Binding a lipocalin-like protein along an exposed strand

How does a small protein hold on to a surface where backbone groups, hydroxyls and charges, all comfortable in water, lie beside a few greasy side chains? Every polar group it covers needs a replacement for the water it loses. That is the problem posed by our target, a lipocalin-like domain-containing protein from Crepidotus variabilis.

The target sequence: MPTSDGYIKTTSSGSKFMAVFTINDTNYTFSGPLGGSSQPWNCNNASVTYKSRQKDLTSSRTFEGHVGPRKVRFQLENDVTITGTLDMPIHPPNSVSGTGSWTSNFEIKNAYED

Our starting minibinder, 75 residues long: DLYGPNAVLSKEDFEELLREGTMSKIVPDEDLERAIEQLRRFAKEHPDIYLRVQVQGKAVDGKIRNTVSVERKYN

Predicted starting complex, target first:
Amino acid sequence: MPTSDGYIKTTSSGSKFMAVFTINDTNYTFSGPLGGSSQPWNCNNASVTYKSRQKDLTSSRTFEGHVGPRKVRFQLENDVTITGTLDMPIHPPNSVSGTGSWTSNFEIKNAYED
Amino acid sequence: DLYGPNAVLSKEDFEELLREGTMSKIVPDEDLERAIEQLRRFAKEHPDIYLRVQVQGKAVDGKIRNTVSVERKYN
């Protein structure tokens, strides 16, 4: 299954997250509210595992996840997995959940560049 | 043909894009790949422009949808 690198950041309250992955020069962002989180955390090194970016890294997806002590794992409803290494350990570890939304931005140029 | 029976983006959508420089449409997951292919064909027919596309996921009434926003730019 394809895996692509990126990062995860949370807001200062830890109530929202944004995970960004770069795939063939296109940024795919998964973001939303983060249920069950009580403190901010970040992963400068994160990965997304998927089958098909066009089908999997789209729309809104529910997830369940685990944060800490040193790693983060989100399991999305469509078998997409987001993992990361925490920049700072979190103790005690805790479970998180929510619904995130994918956003991507790209350019389409004429066929001369294909 | 750009506007065949399986077209997701309509002639009116593309006319708006040319006229206003932008257009936006809510597209279900299953139609997203086809909509993007229509945009690629459109760009091929207009070599003086390129398109900047944003696809944003939304849940609407429990249904999975995407907002496809397109901006016309000049090379």
């Amino acid at each position: 299954m394809p895996t692509s690198d990126g990062y995860i950041k949370t807001t200062s309250s830890g109530s929202k997250f944004m995970a960004v992955f770069t795939i063939n020069d296109t940024n795919y962002t998964f973001s939303g509210p983060l249920g069950g989180s009580s403190q901010p955390w970040n992963c400068n090194n994160a990965s997304v595992t998927y089958k098909s970016r066009q089908k999997d890294l789209t729309s809104s997806r529910t997830f369940e996840g685990h944060v800490g002590p040193r790693k983060v794992r989100f399991q999305l409803e469509n078998d997409v997995t987001i993992t990361g290494t925490l920049d700072m350990p979190i103790h005690p570890p805790n479970s998180v959940s929510g619904t995130g939304s994918w956003t991507s931005n790209f350019e389409i140029k004429n066929a001369y560049e294909d | 043909d750009l506007y065949g029976p399986n077209a997701v983006l309509s002639k009116e959508d593309f006319e708006e894009l040319l006229r206003e420089g932008t257009m936006s449409k809510i597209v279900p997951d299953e139609d997203l790949e086809r909509a993007i292919e229509q945009l690629r064909r459109f760009a091929k027919e207009h070599p003086d422009i390129y398109l900047r596309v944003q696809v944003q996921g939304k849940a609407v009434d429990g249904k999975i949808r995407n907002t496809v926003s397109v901006e016309r730019k000049y090379n």

Every structure and change in binding here is computed, not measured. Each step mutates the running best, and residues belong to the binder unless I assign them to the target.

At the outset, the binder's second strand pairs with the target strand running through W102, S104, F106 and I108. Its second helix lies against target F106 and I108, and both that helix and the third strand reach the target loop at T58 and S59.

We begin on the second strand. When it comes to L51->Y + A59->Q, predicted binding gets much worse. Y51 keeps the backbone hydrogen bond to target I108 and adds packing there, while Q59, like the alanine, only grazes target S60. These contacts don't explain the drop.

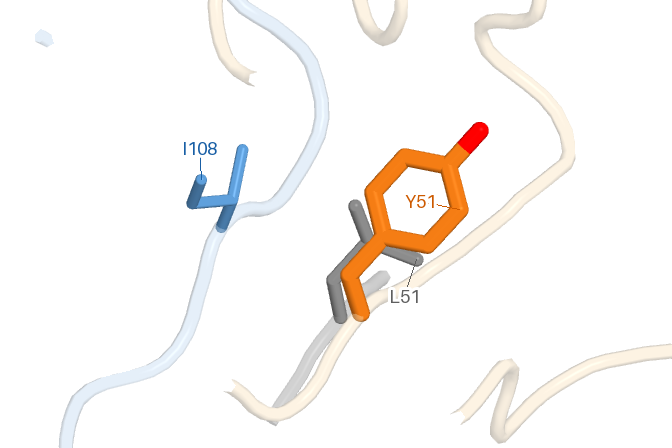
L51->Y beside target I108, with the old side chain gray, the new one orange and the target blue. The close-ups each come from a single predicted structure, whose polar contacts are dashed; the text goes by what most predictions agree on, which may be fewer bonds.

Following L32->G + R40->M + K44->A, the binder is predicted to bind far more weakly. On the second helix, M40 still meets target I108 and position 44 stays peripheral, but G32 loses the leucine's contact with target T58. Nearby, D29 loses its bonds to target T58 and R61. Glycine may loosen this end of the helix, though it isn't tested alone.

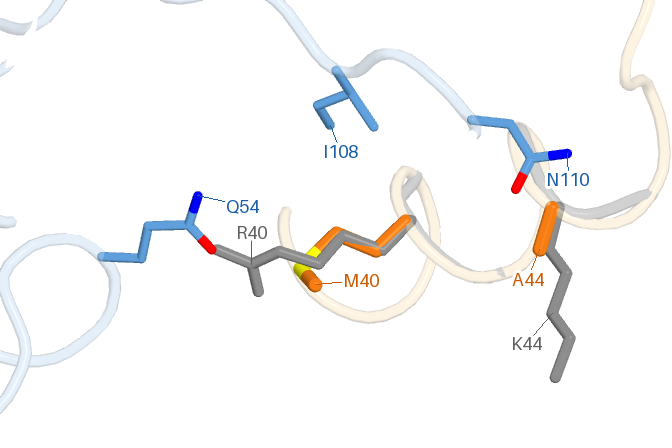
R40->M and K44->A near target Q54, I108 and N110, with the old binder laid onto the new pose.

Predicted affinity after A43->Y + V53->M: sharply reduced. Beforehand, helix residue A43 skims target I108 and N110, and strand residue V53 nestles against target F106 and I108. The variant cannot be placed reliably, so crowding by the larger side chains is only a guess.

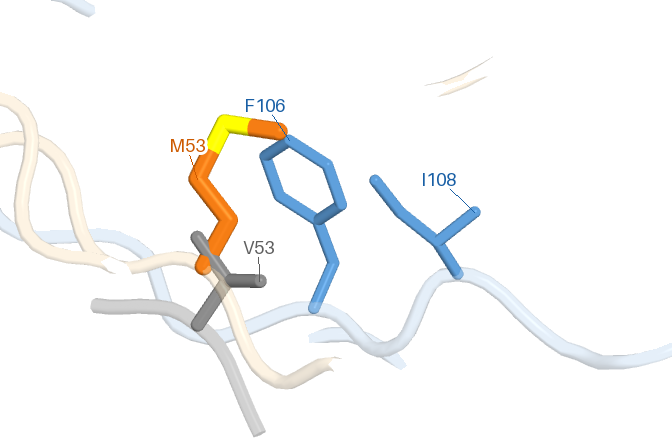
V53->M with target F106 and I108.

The expectation for A43->V + K58->L is that it strengthens binding. Where alanine hardly reached, V43 rests against target I108, K109 and N110, with a backbone hydrogen bond to the last. L58 stays marginal on the strand; N66 gains a hydrogen bond to target S59, while I64 slips off it. A better fit at 43 is plausible, but the mutations arrive together. Both enter the running best.

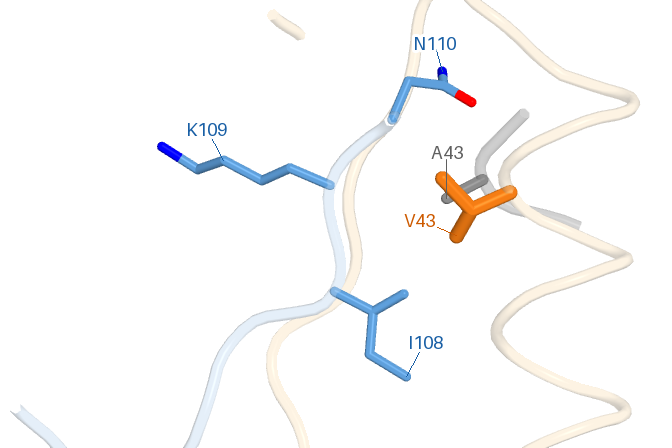
A43->V with target I108, K109 and N110.

Now, with L51->Y + V55->N + N66->Y, modelled binding gets much worse. In the running best, V55 lies against target F106, and N66, on the third strand, hydrogen-bonds to target S59. No dependable structure emerges for the variant, so I can only suspect that asparagine is too polar for the first spot or tyrosine too bulky for the second. Y51 may also contribute.

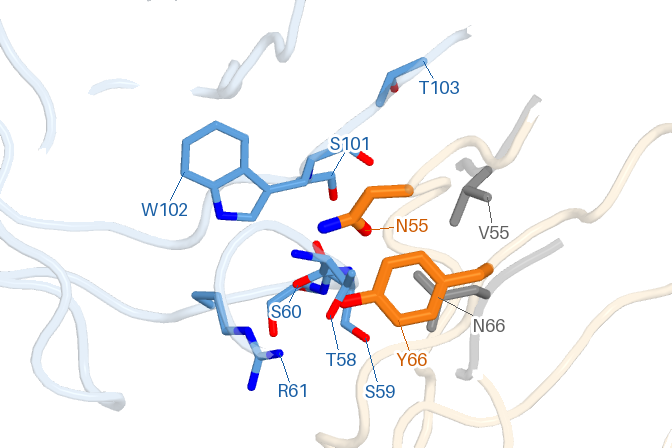
V55->N and N66->Y, laid onto the earlier design's pose, near target T58 to R61 and S101 to T103.

Following V53->S + Q56->I, the binder holds the target far more weakly in the prediction. S53 preserves the strand pairing but loses valine's contact with target I108, and position 56 remains at the fringe. D29 and N66 also give up hydrogen bonds to target S59. A small hydroxyl side chain probably covers this greasy patch poorly.

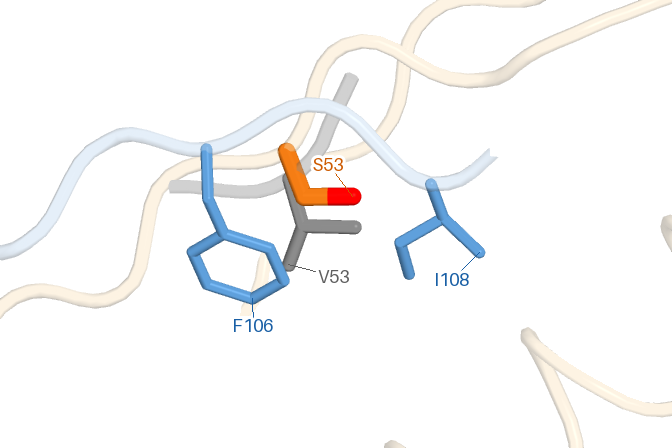
V53->S with target F106 and I108.

Computed affinity after Q54->T + G57->T: greatly reduced. T54 still hydrogen-bonds to target N105 but lacks glutamine's packing across target T103 and N105. T57 keeps the pairing with target W102 and adds contacts to target S59 and S60, yet D29 loses its bonds to target T58 and R61. A side chain at 57 may nudge that loop out of position.

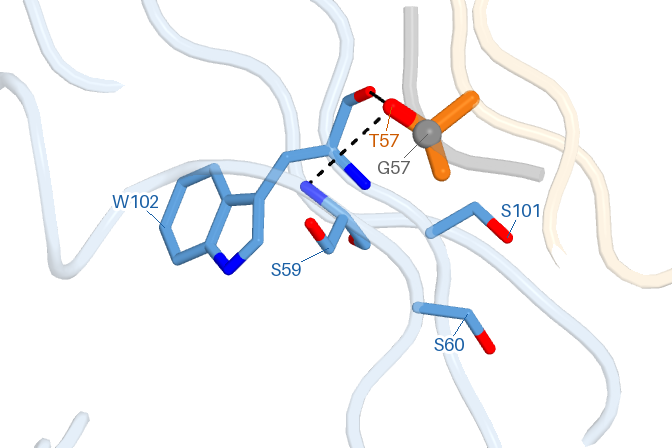
G57->T among target S59, S60, S101 and W102.

The forecast for V55->S + R65->M is that it weakens binding considerably. S55 stays paired with target S104 but no longer covers target F106, while third-strand position 65 loses its faint contact with target S59. D29 again lets go of target T58 and R61. Uncovering the aromatic ring is one likely cost.

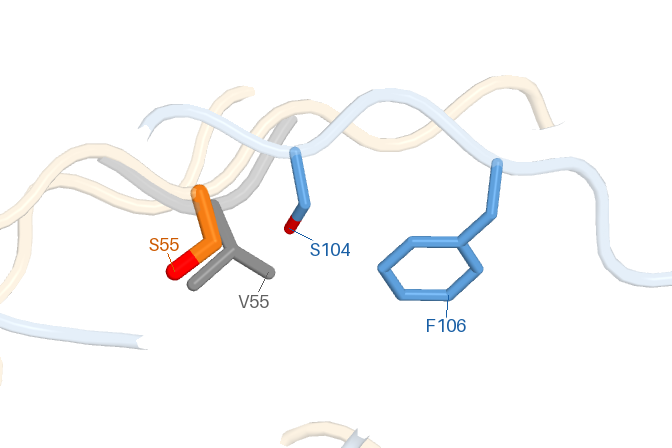
V55->S with target S104 and F106.

When it comes to I36->V + I64->M, predicted binding gets better. The smaller V36 still reaches target F106 from the helix. On the third strand, M64 settles against target S59, which isoleucine only brushed, although N66 loses a hydrogen bond there. Methionine's flexible reach may suit the loop. Both mutations are carried forward.

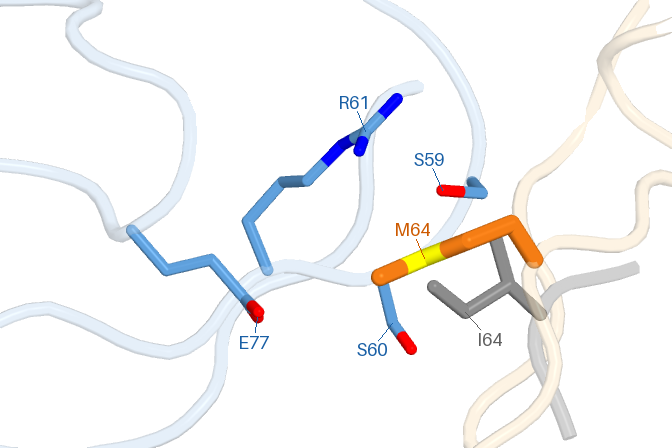
I64->M near target S59, S60, R61 and E77.

Following V43->A + R52->Y + V53->T, the binder is expected to bind far more weakly. A43 surrenders valine's hold on target I108 through N110, Y52 touches target E107 without arginine's salt bridge, and T53 loses target I108. Any of these could matter, though thinner cover over that isoleucine echoes the serine at 53.

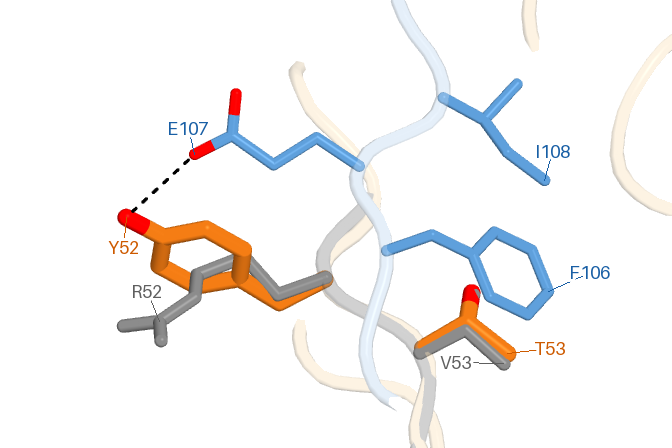
V53->T and R52->Y with target F106, E107 and I108.

Modelled affinity after L9->F + E16->Q + K44->R: essentially unchanged. Loop position 9 and first-helix position 16 make no lasting target contact in either form, and R44, like lysine, only skims target N110. The running best stands.

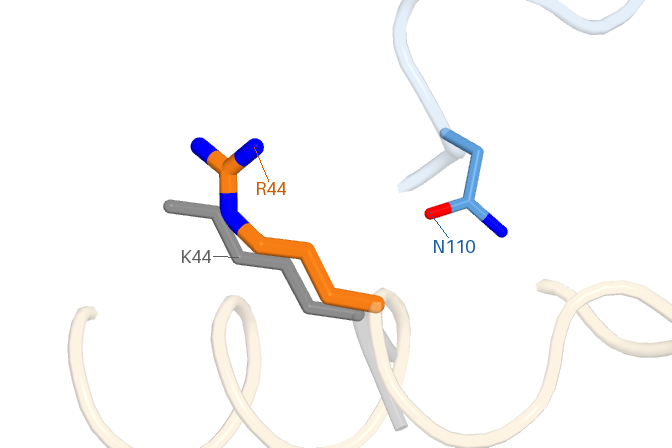
K44->R near target N110.

The prediction is that D29->T + N66->T weakens binding severely. D29 had hydrogen bonds to target T58 and S59 and a salt bridge to target R61; T29 merely leans on the serine. T66 loses asparagine's bond to the backbone of target S59. Threonine seems to lack the charge for one job and the reach for the other.

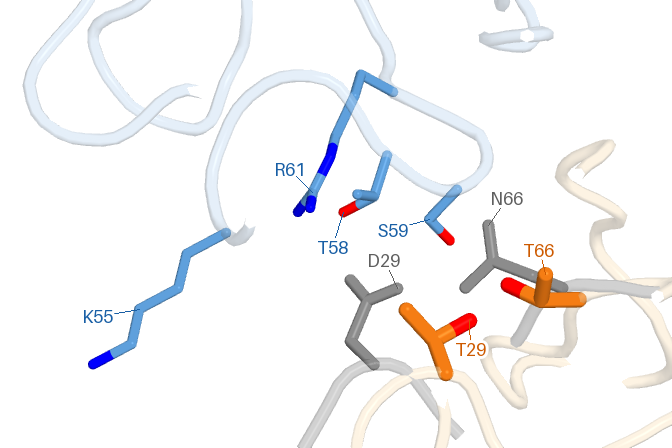
D29->T and N66->T with target K55, T58, S59 and R61.

Now, for R52->V + L58->V + M64->L, computed binding stays about where it was. L64 meets target S59 as methionine did, V58 loses a backbone hydrogen bond to target S60, and V52 gives up the salt bridge to target E107. That bridge therefore looks dispensable, at least in this combination. The running best is unchanged.

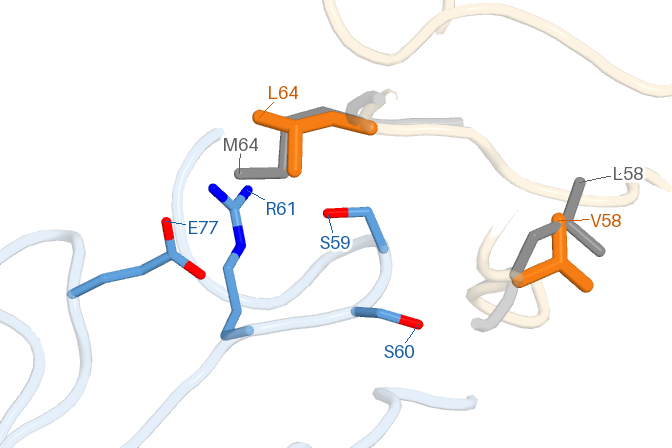
M64->L and L58->V near target S59, S60, R61 and E77.

Following Q56->K + A59->R + R65->M, the binder is predicted to bind more strongly. K56 stays peripheral. Unlike the short alanine, R59 hydrogen-bonds to the backbone of target S60 and forms a salt bridge with target E77. M65 and L58 gain backbone hydrogen bonds to target S59, and G57 to target S101. This wider polar network may explain the gain, and all three mutations join the running best.

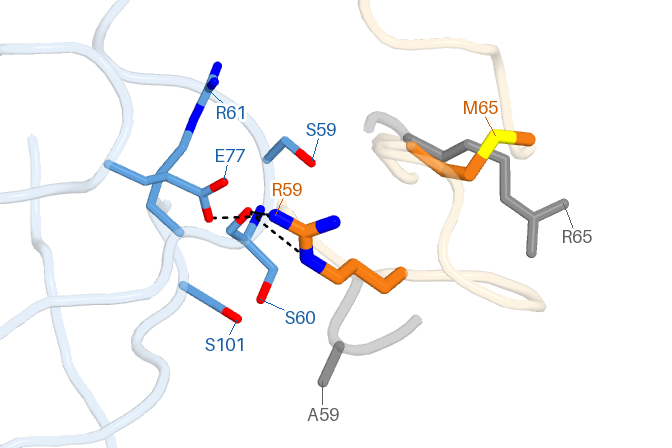
A59->R and R65->M with target S59, S60, R61, E77 and S101.

Expected affinity after V55->I + L58->E + M65->L: reduced. I55 retains valine's contacts with target S104 and F106. However, positions 58 and 65 lose their backbone bonds to target S59, and R59 no longer rests on target S60, which suggests a looser fit around the loop.

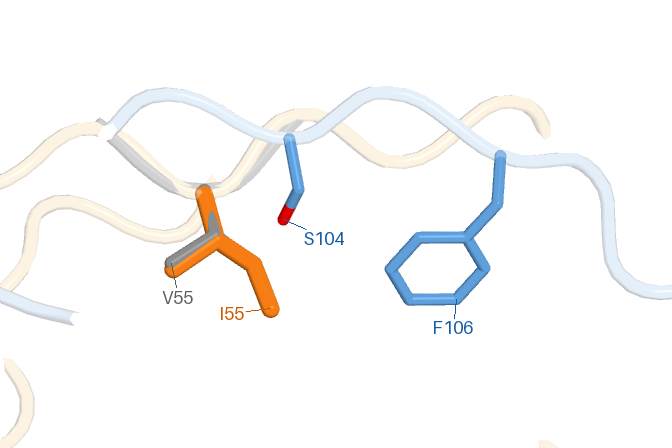
V55->I with target S104 and F106.

The calculation says that L32->M + P47->E + Q54->A weakens binding greatly. M32 loses leucine's contact with target T58, and A54 loses glutamine's packing on target T103 and N105, along with its hydrogen bond. Loop position 47 remains marginal. Earlier changes at 32 and 54 also accompanied large drops, though neither position is tested alone.

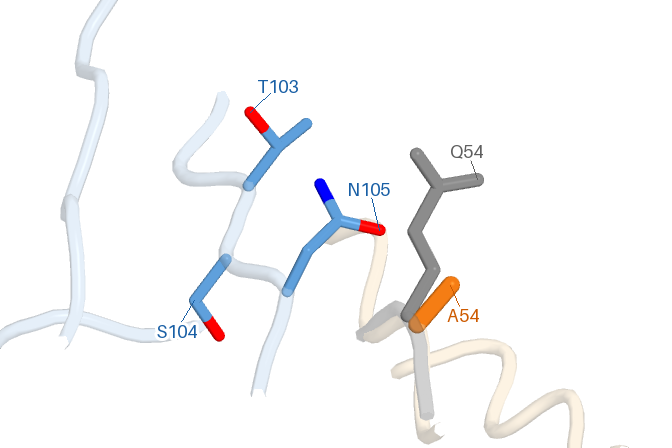
Q54->A with target T103, S104 and N105.

The overall best carries I36->V + A43->V + Q56->K + K58->L + A59->R + I64->M + R65->M. It has a confidently modelled interface and is predicted to bind far better than the start.

Its sequence: DLYGPNAVLSKEDFEELLREGTMSKIVPDEDLERAVEQLRRFVKEHPDIYLRVQVKGLRVDGKMMNTVSVERKYN

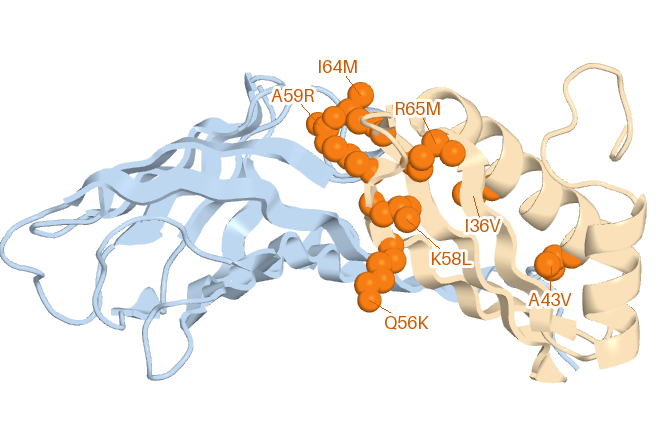
The whole final complex, with the target pale blue, the binder pale orange and side chains that differ from the start as orange spheres.

So what does this target want? The predictions favor a binder strand paired through the backbones of 51, 53, 55 and 57, with compact hydrophobic side chains covering target F106 and I108: valines at 36, 43, 53 and 55. They favor keeping Q54 across target T103 and N105, and glycine at 57. Around target T58 to R61, they favor acidic D29, L32 for packing, the amide of N66, methionine or leucine at 64, and M65 together with an R59 that reaches target E77. Position 52 appears more forgiving.

Because mutations come in groups, these preferences are inferences. They argue against polar side chains at 53 and 55, added bulk at 43 and 53 together, and any new contact that comes at the expense of the polar network around the target loop.